# A nanobody on the sheet and loops of a MoaD family protein

The surface this nanobody covers on its target, a MoaD family protein from Methanosarcinaceae, is a patch of β-sheet with aromatic side chains, bordered by loops, part of a helix and the C-terminal tail.

Target: MANVKVKLFANLREIAQTSSLSLTGDSVKEVLLSLTEQYPALKELVFEAGTDAKLCGYINVFLNGNNIKHMEGLETVLSDDDELGIFPPVSGG

Starting nanobody: QVQLVESGGGLVQAGGSLRLSCAASGSVSSSDDWGWYRQAPGKQRELVAAIVSSEITYYADSVKGRFTISRDNAKNTVYLQMNSLKPGDTAVYYCNLQQNRGESLPDYWGQGTQVTVSS

Predicted starting complex, target first:
Amino acid sequence: MANVKVKLFANLREIAQTSSLSLTGDSVKEVLLSLTEQYPALKELVFEAGTDAKLCGYINVFLNGNNIKHMEGLETVLSDDDELGIFPPVSGG
Amino acid sequence: QVQLVESGGGLVQAGGSLRLSCAASGSVSSSDDWGWYRQAPGKQRELVAAIVSSEITYYADSVKGRFTISRDNAKNTVYLQMNSLKPGDTAVYYCNLQQNRGESLPDYWGQGTQVTVSS
Repeated sequence: MANVKVKLFANLREIAQTSSLSLTGDSVKEVLLSLTEQYPALKELVFEAGTDAKLCGYINVFLNGNNIKHMEGLETVLSDDDELGIFPPVSGG
Repeated sequence: QVQLVESGGGLVQAGGSLRLSCAASGSVSSSDDWGWYRQAPGKQRELVAAIVSSEITYYADSVKGRFTISRDNAKNTVYLQMNSLKPGDTAVYYCNLQQNRGESLPDYWGQGTQVTVSS
């Protein structure tokens, strides 16, 4: 399983009480499942309601700066030292 | 505390270019992450571009290849070079700084600068 760094942005940082953490998994889906199991309040921000098979439409997940929607999405394979960046929607000020 | 001041917005013809700047005052570190967001009327504020302390850059699909984020740590300033502008880029653009130190993990936002692209 790959050891990856997860960078959290905006309110995700407050929920996790950190801006980054290390998680393991073979795919983006596995890592995001581990993240939302560790921080259940993130689940509704990351996955569409009632499923773990689809990202919320306005969340952006990047692997090393590349949006996973242009790769294999949740099935994208991870390597050691990969970095996932997770950007939620931001309320207007 | 950090204050962010954006500049460089304005009115430009489609196909034109603008360069936005955002200067930070106060306690800023090279470990902090910078971003540009935008909000058009009736829409949510959305990510445009971000640059993190590891120098990885992130771009929204709608701007990738046209916009470039960069930073100058000596000046505590982040830039957004906007090329090949389209009317759909019309929005208020906000600078964001996220501090990755301390327990509060504060976010700072600028006042916004209007970018208007005419066809």

Numbering is sequential along each chain and follows no antibody scheme. All structures and effects come from comparing computed models, and none is measured. Each variant carries mutations in the binder and is judged against the incumbent, the best design so far.

## CDR2 and the target's sheet

Does mutating isoleucine 56 to glutamate favour binding or disfavour it?

Prediction: Disfavours it. In CDR2, Ile56 rests against target Asn64 and Glu83. The variant cannot be placed reliably, perhaps because the two glutamates repel.

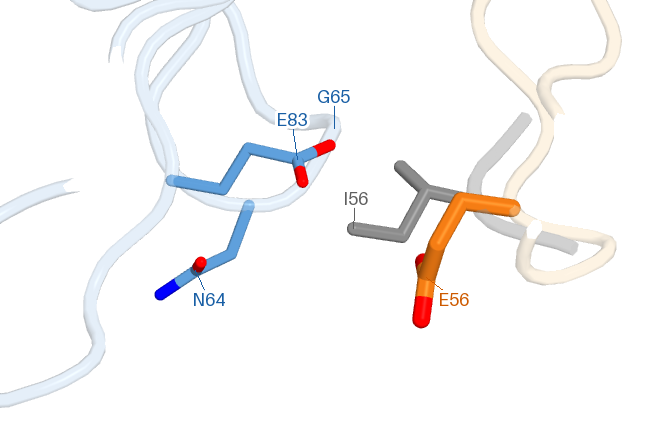
Isoleucine 56 (gray) to glutamate (orange), overlaid on the earlier pose, with target Asn64, Gly65 and Glu83 (blue). The close-ups each come from a single predicted structure, whose polar contacts are dashed; the text goes by what most predictions agree on, which may be fewer bonds.

Would ordering the tyrosine 58 to asparagine variant give me a better binder?

Prediction: No, a far worse one. Tyr58, also in CDR2, lies across target Phe62, Gly65, Gly85 and Phe87 and hydrogen-bonds to Glu83. Asparagine yields no trustworthy pose and is probably too small to cover this patch.

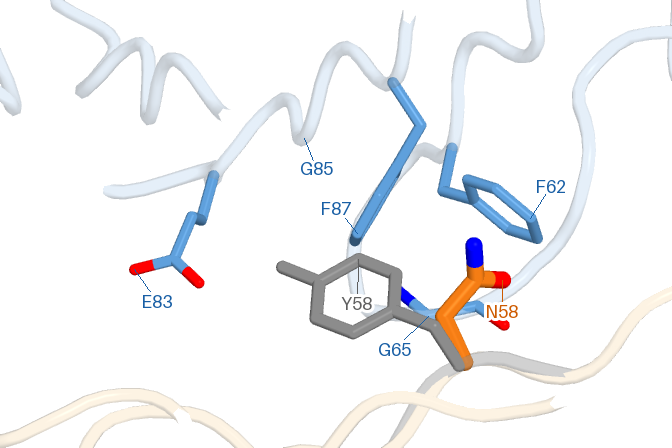
Tyrosine 58 to asparagine, overlaid on the earlier pose, with target Phe62, Gly65, Glu83, Gly85 and Phe87.

Hypothetically, would isoleucine 56 to arginine make binding worse or better?

Prediction: Better. Arginine keeps isoleucine's packing, hydrogen-bonds to the backbone of target Asn64 and forms a salt bridge with Glu83. Opposite charge seems to suit this spot, and the variant becomes the incumbent.

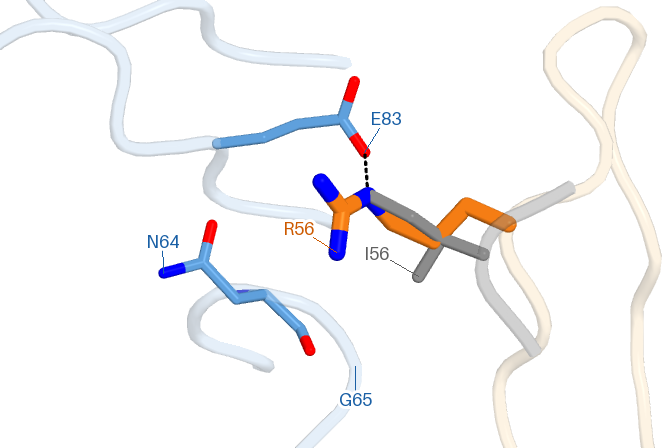
Isoleucine 56 to arginine, with target Asn64, Gly65 and Glu83.

Does valine 52 to phenylalanine favour binding?

Prediction: It disfavours it. The ring keeps this CDR2 position's contacts with target Lys7 and Phe9 and adds Phe87, but binder Tyr58 loses touch with Phe9. The bulk may disturb neighbouring packing.

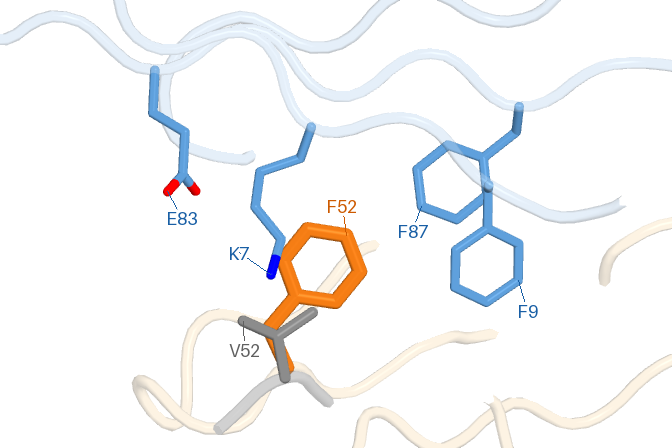
Valine 52 to phenylalanine, with target Lys7, Phe9, Glu83 and Phe87.

Would combining aspartate 33 to isoleucine with arginine 56 to threonine give me a better binder?

Prediction: No, a much worse one. The pair removes the charges behind two salt bridges, from CDR1's Asp33 to target Lys7 and from Arg56 to target Glu83. No dependable pose emerges, and the mutations' effects cannot be separated.

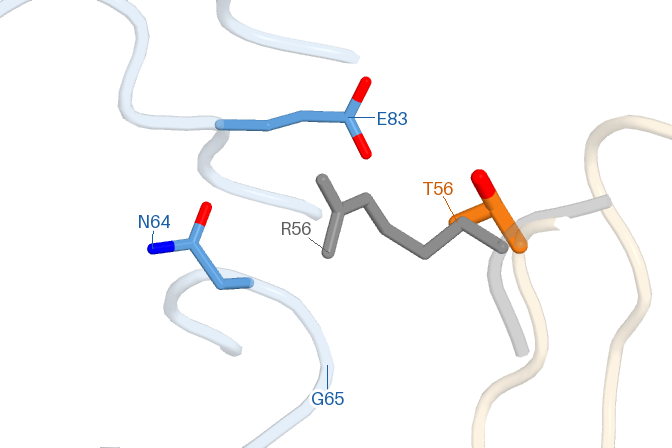
Arginine 56 to threonine, overlaid on the earlier pose, with target Asn64, Gly65 and Glu83.

Would arginine 56 to histidine make binding worse or better?

Prediction: Worse. Histidine still touches target Asn64 and Glu83, but a hydrogen bond replaces the salt bridge and the bond to Asn64's backbone disappears. Shorter and mostly neutral, it seems a poor substitute.

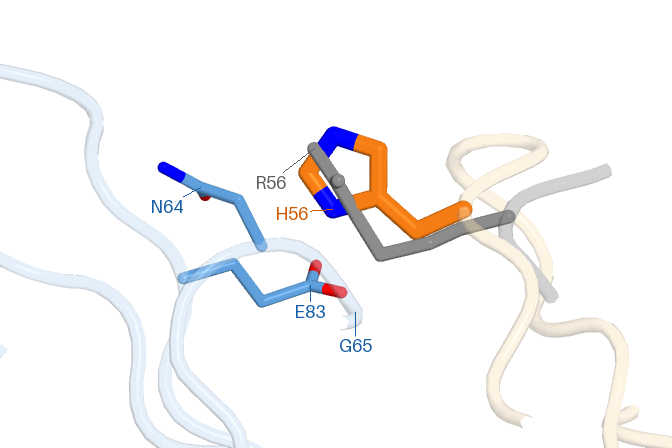
Arginine 56 to histidine, with target Asn64, Gly65 and Glu83.

## CDR3 and the surface around target Arg13

Does valine 52 to threonine, together with asparagine 100 to threonine, favour binding?

Prediction: It does, and the pair joins Arg56 in the incumbent. Thr52 keeps target Phe9 but leaves Lys7. In CDR3, Thr100 stays against target Ser19 without asparagine's hydrogen bond to Arg13. Binder Asp33 gains contact with Phe9, while binder Asp107 sits near the like-charged target Glu14. These shifts do not clearly explain the gain, and neither mutation can claim it alone.

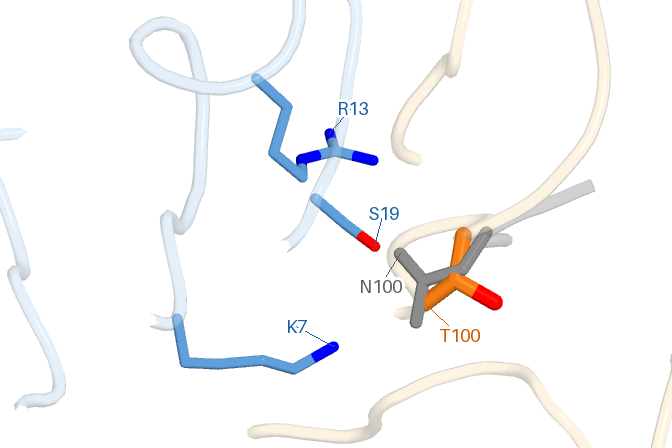
Asparagine 100 to threonine, with target Lys7, Arg13 and Ser19.

Would ordering threonine 100 to aspartate give me a better binder?

Prediction: No, an equivalent one, so Thr100 stays. Aspartate adds a hydrogen bond to target Ser19, while binder Asp33 loses contact with target Phe9. The changes may cancel.

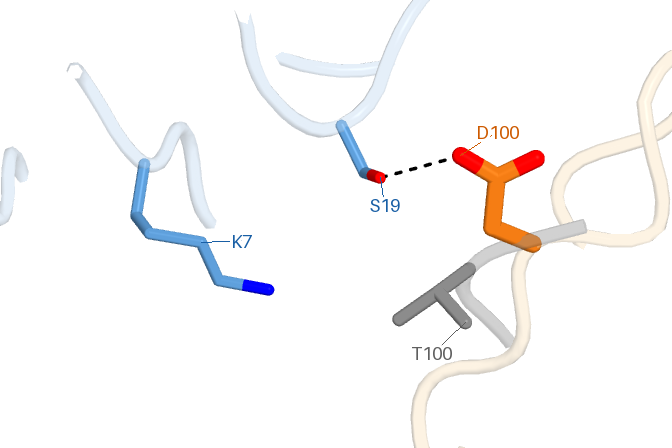
Threonine 100 to aspartate, with target Lys7 and Ser19.

Hypothetically, would alanine 50 to histidine plus aspartate 107 to asparagine make binding worse or better?

Prediction: Far worse. In CDR2, His50 adds target Phe9 to alanine's contact with Phe87. Asn107 removes the like charge near target Glu14 and hydrogen-bonds to Ala10's backbone. However, binder Asp33 loses its salt bridge to Lys7. That loss, or a polar ring among phenylalanines, could be costly, but neither mutation is tested alone.

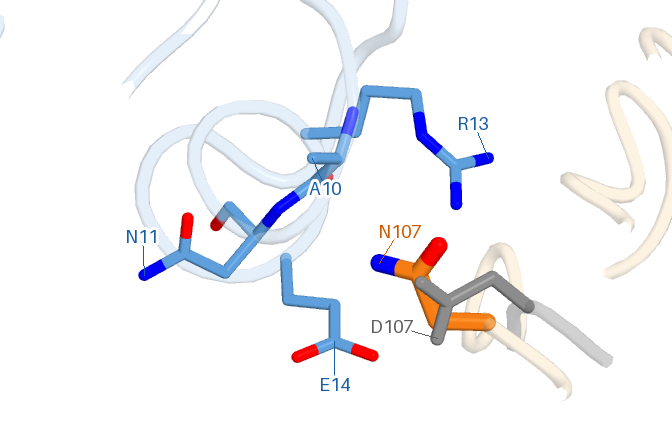
Aspartate 107 to asparagine, with target Ala10, Asn11, Arg13 and Glu14.

Does leucine 105 to glycine favour binding or disfavour it?

Prediction: Strongly disfavours it. This CDR3 leucine lies against target Arg13, Gln17 and Thr18. Glycine keeps only the backbone hydrogen bond to Arg13, sacrificing the packing and possibly loosening the loop.

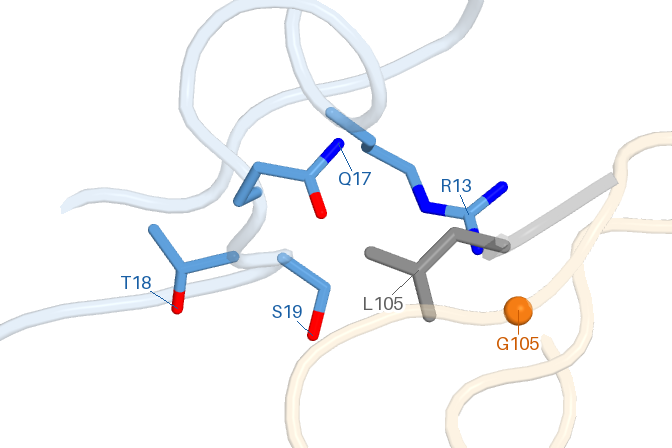
Leucine 105 to glycine, with target Arg13, Gln17, Thr18 and Ser19.

Would threonine 100 to proline with serine 104 to glutamine give me a better binder?

Prediction: No, a worse one. Pro100 only grazes target Ser19, and position 104 swaps a faint contact with Glu14 for one with Gln17. Binder Asp33 and Tyr58 both lose target Phe9, suggesting that the pair's effect spreads beyond CDR3.

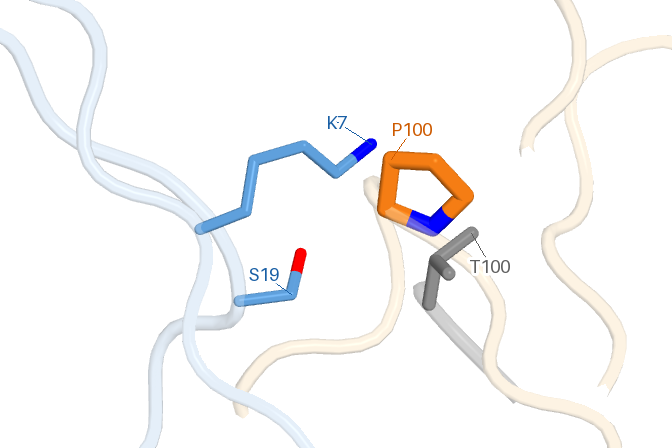
Threonine 100 to proline, with target Lys7 and Ser19.

## The aromatic patch and its borders

Would tyrosine 58 to valine make binding worse or better?

Prediction: Much worse. Valine still meets target Phe62, Gly65 and Phe87, but loses Phe9, Gly85 and the hydrogen bond to Glu83. It appears too short to span the patch.

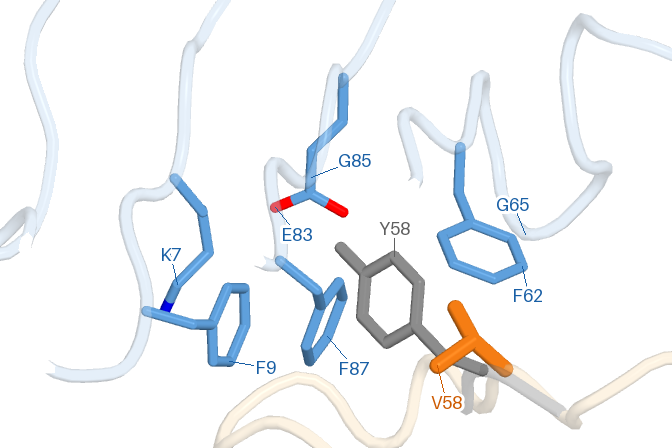
Tyrosine 58 to valine, with target Lys7, Phe9, Phe62, Gly65, Glu83, Gly85 and Phe87.

Does tyrosine 58 to methionine favour binding?

Prediction: It strongly disfavours it. Though longer, methionine keeps and loses the same contacts as valine. The site probably needs tyrosine's broad, flat ring, perhaps with its hydroxyl.

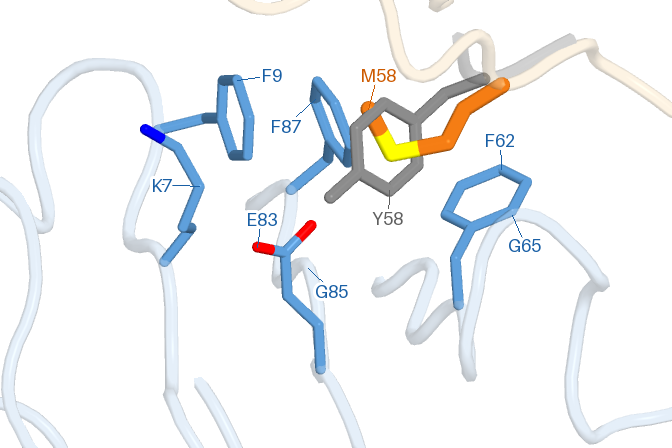
Tyrosine 58 to methionine, with target Lys7, Phe9, Phe62, Gly65, Glu83, Gly85 and Phe87.

Would ordering tyrosine 59 to phenylalanine with leucine 105 to tyrosine give me a better binder?

Prediction: No, a comparable one, and the incumbent stands. Position 59 in CDR2 only brushes the target with either ring. Tyr105 keeps leucine's contacts, reaches target Glu14 and hydrogen-bonds to the backbones of Gln17 and Thr18, yet the pair brings no net gain.

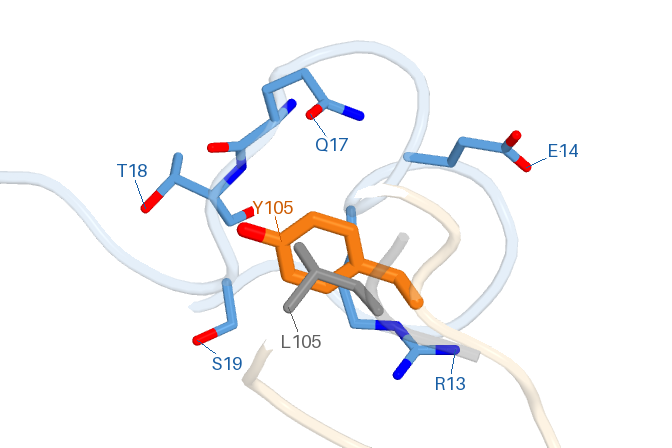
Leucine 105 to tyrosine, with target Arg13, Glu14, Gln17, Thr18 and Ser19.

Hypothetically, would reverting arginine 56 to isoleucine make binding worse or better?

Prediction: Worse. Isoleucine gives up the packing on target Asn64 and the salt bridge, hardly reaching Glu83. Positive charge again appears valuable here.

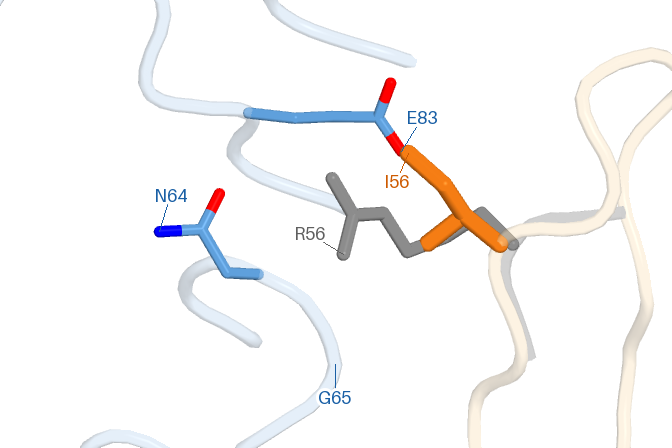
Arginine 56 to isoleucine, with target Asn64, Gly65 and Glu83.

Does threonine 100 to tyrosine, together with glutamate 103 to leucine, favour binding?

Prediction: It strongly disfavours it. Thr100 rests on target Ser19 and Glu103 skims Gln17, but neither replacement holds a lasting contact. The pair may add hydrophobic bulk that the target cannot bury.

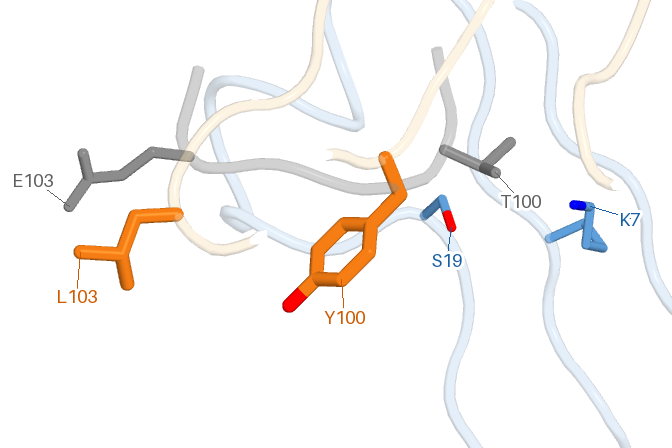
Threonine 100 to tyrosine and glutamate 103 to leucine, with target Lys7 and Ser19.

Would glutamine 99 to aspartate give me a better binder?

Prediction: No, a worse one. Both residues hydrogen-bond to target Arg13 through the CDR3 backbone, and aspartate gains no salt bridge. The contacts leave the decline unexplained.

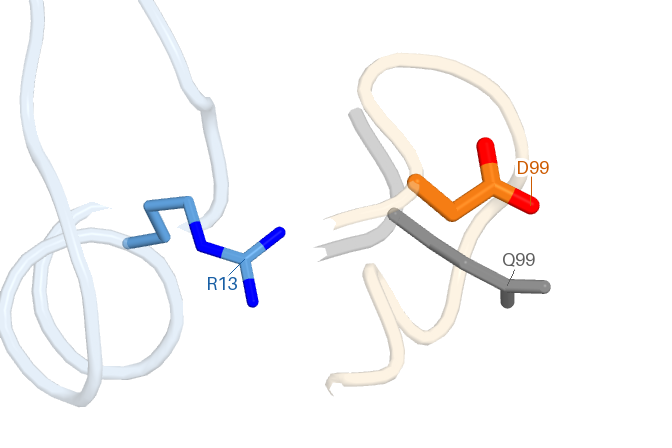
Glutamine 99 to aspartate, with target Arg13.

Would alanine 50 to phenylalanine make binding worse or better?

Prediction: Better, and it becomes the incumbent. Alanine touches only target Phe87, whereas phenylalanine also meets Phe9, probably filling space between the rings. His50 reaches the same two residues but is more polar and comes with a second mutation, so the comparison is only suggestive.

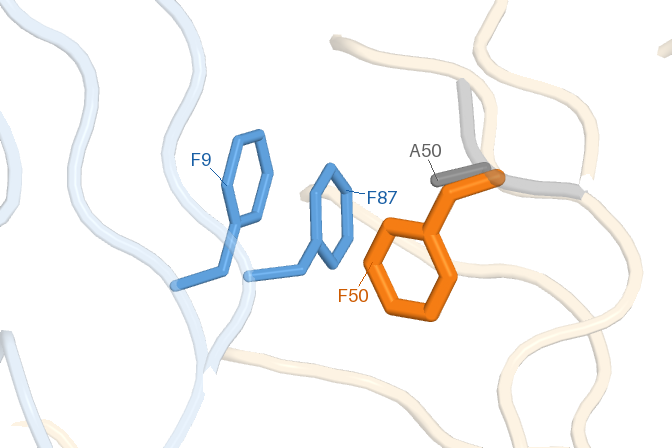
Alanine 50 to phenylalanine, with target Phe9 and Phe87.

## What the target wants from a binder

The best design carries Phe50, Thr52, Arg56 and Thr100. It has a confidently modelled interface and is predicted to bind far better than the starting nanobody.

Best design: QVQLVESGGGLVQAGGSLRLSCAASGSVSSSDDWGWYRQAPGKQRELVAFITSSERTYYADSVKGRFTISRDNAKNTVYLQMNSLKPGDTAVYYCNLQQTRGESLPDYWGQGTQVTVSS

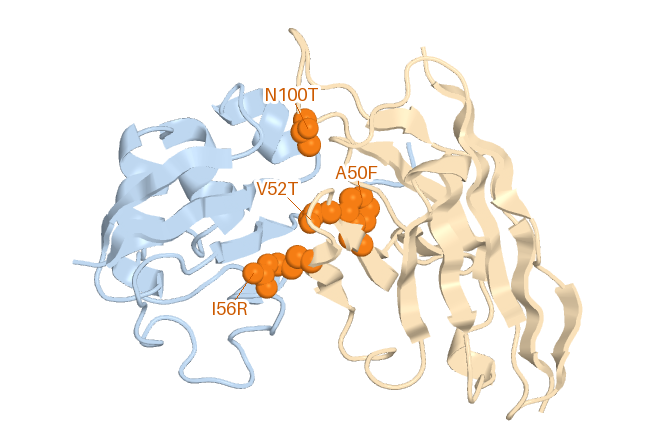
The whole complex, with the target pale blue, the binder pale orange and side chains that differ from the start as orange spheres.

The predictions favour an aromatic core, with binder Phe50 and Tyr58 covering target Phe9, Phe62 and Phe87. At its rim they favour arginine at binder position 56, opposite target Glu83. Binder position 105 appears to need a substantial side chain against target Arg13, Gln17 and Thr18, while modestly sized residues suit position 52 and small polar ones suit 100.

Binder Asp33's salt bridge to target Lys7 looks worth keeping, though it is never tested alone. Other modelled supports go unmutated: binder Leu47 on the aromatic patch, Asp61 at target Lys69 and His70, Gln98 at Phe9 and Arg13, and Tyr37 and Trp109 on Val90.

The predictions argue against glutamate at binder position 56, losing the ring at 58, phenylalanine at 52, aspartate at 99, glycine at 105, and bulky hydrophobic residues at 100 and 103 together.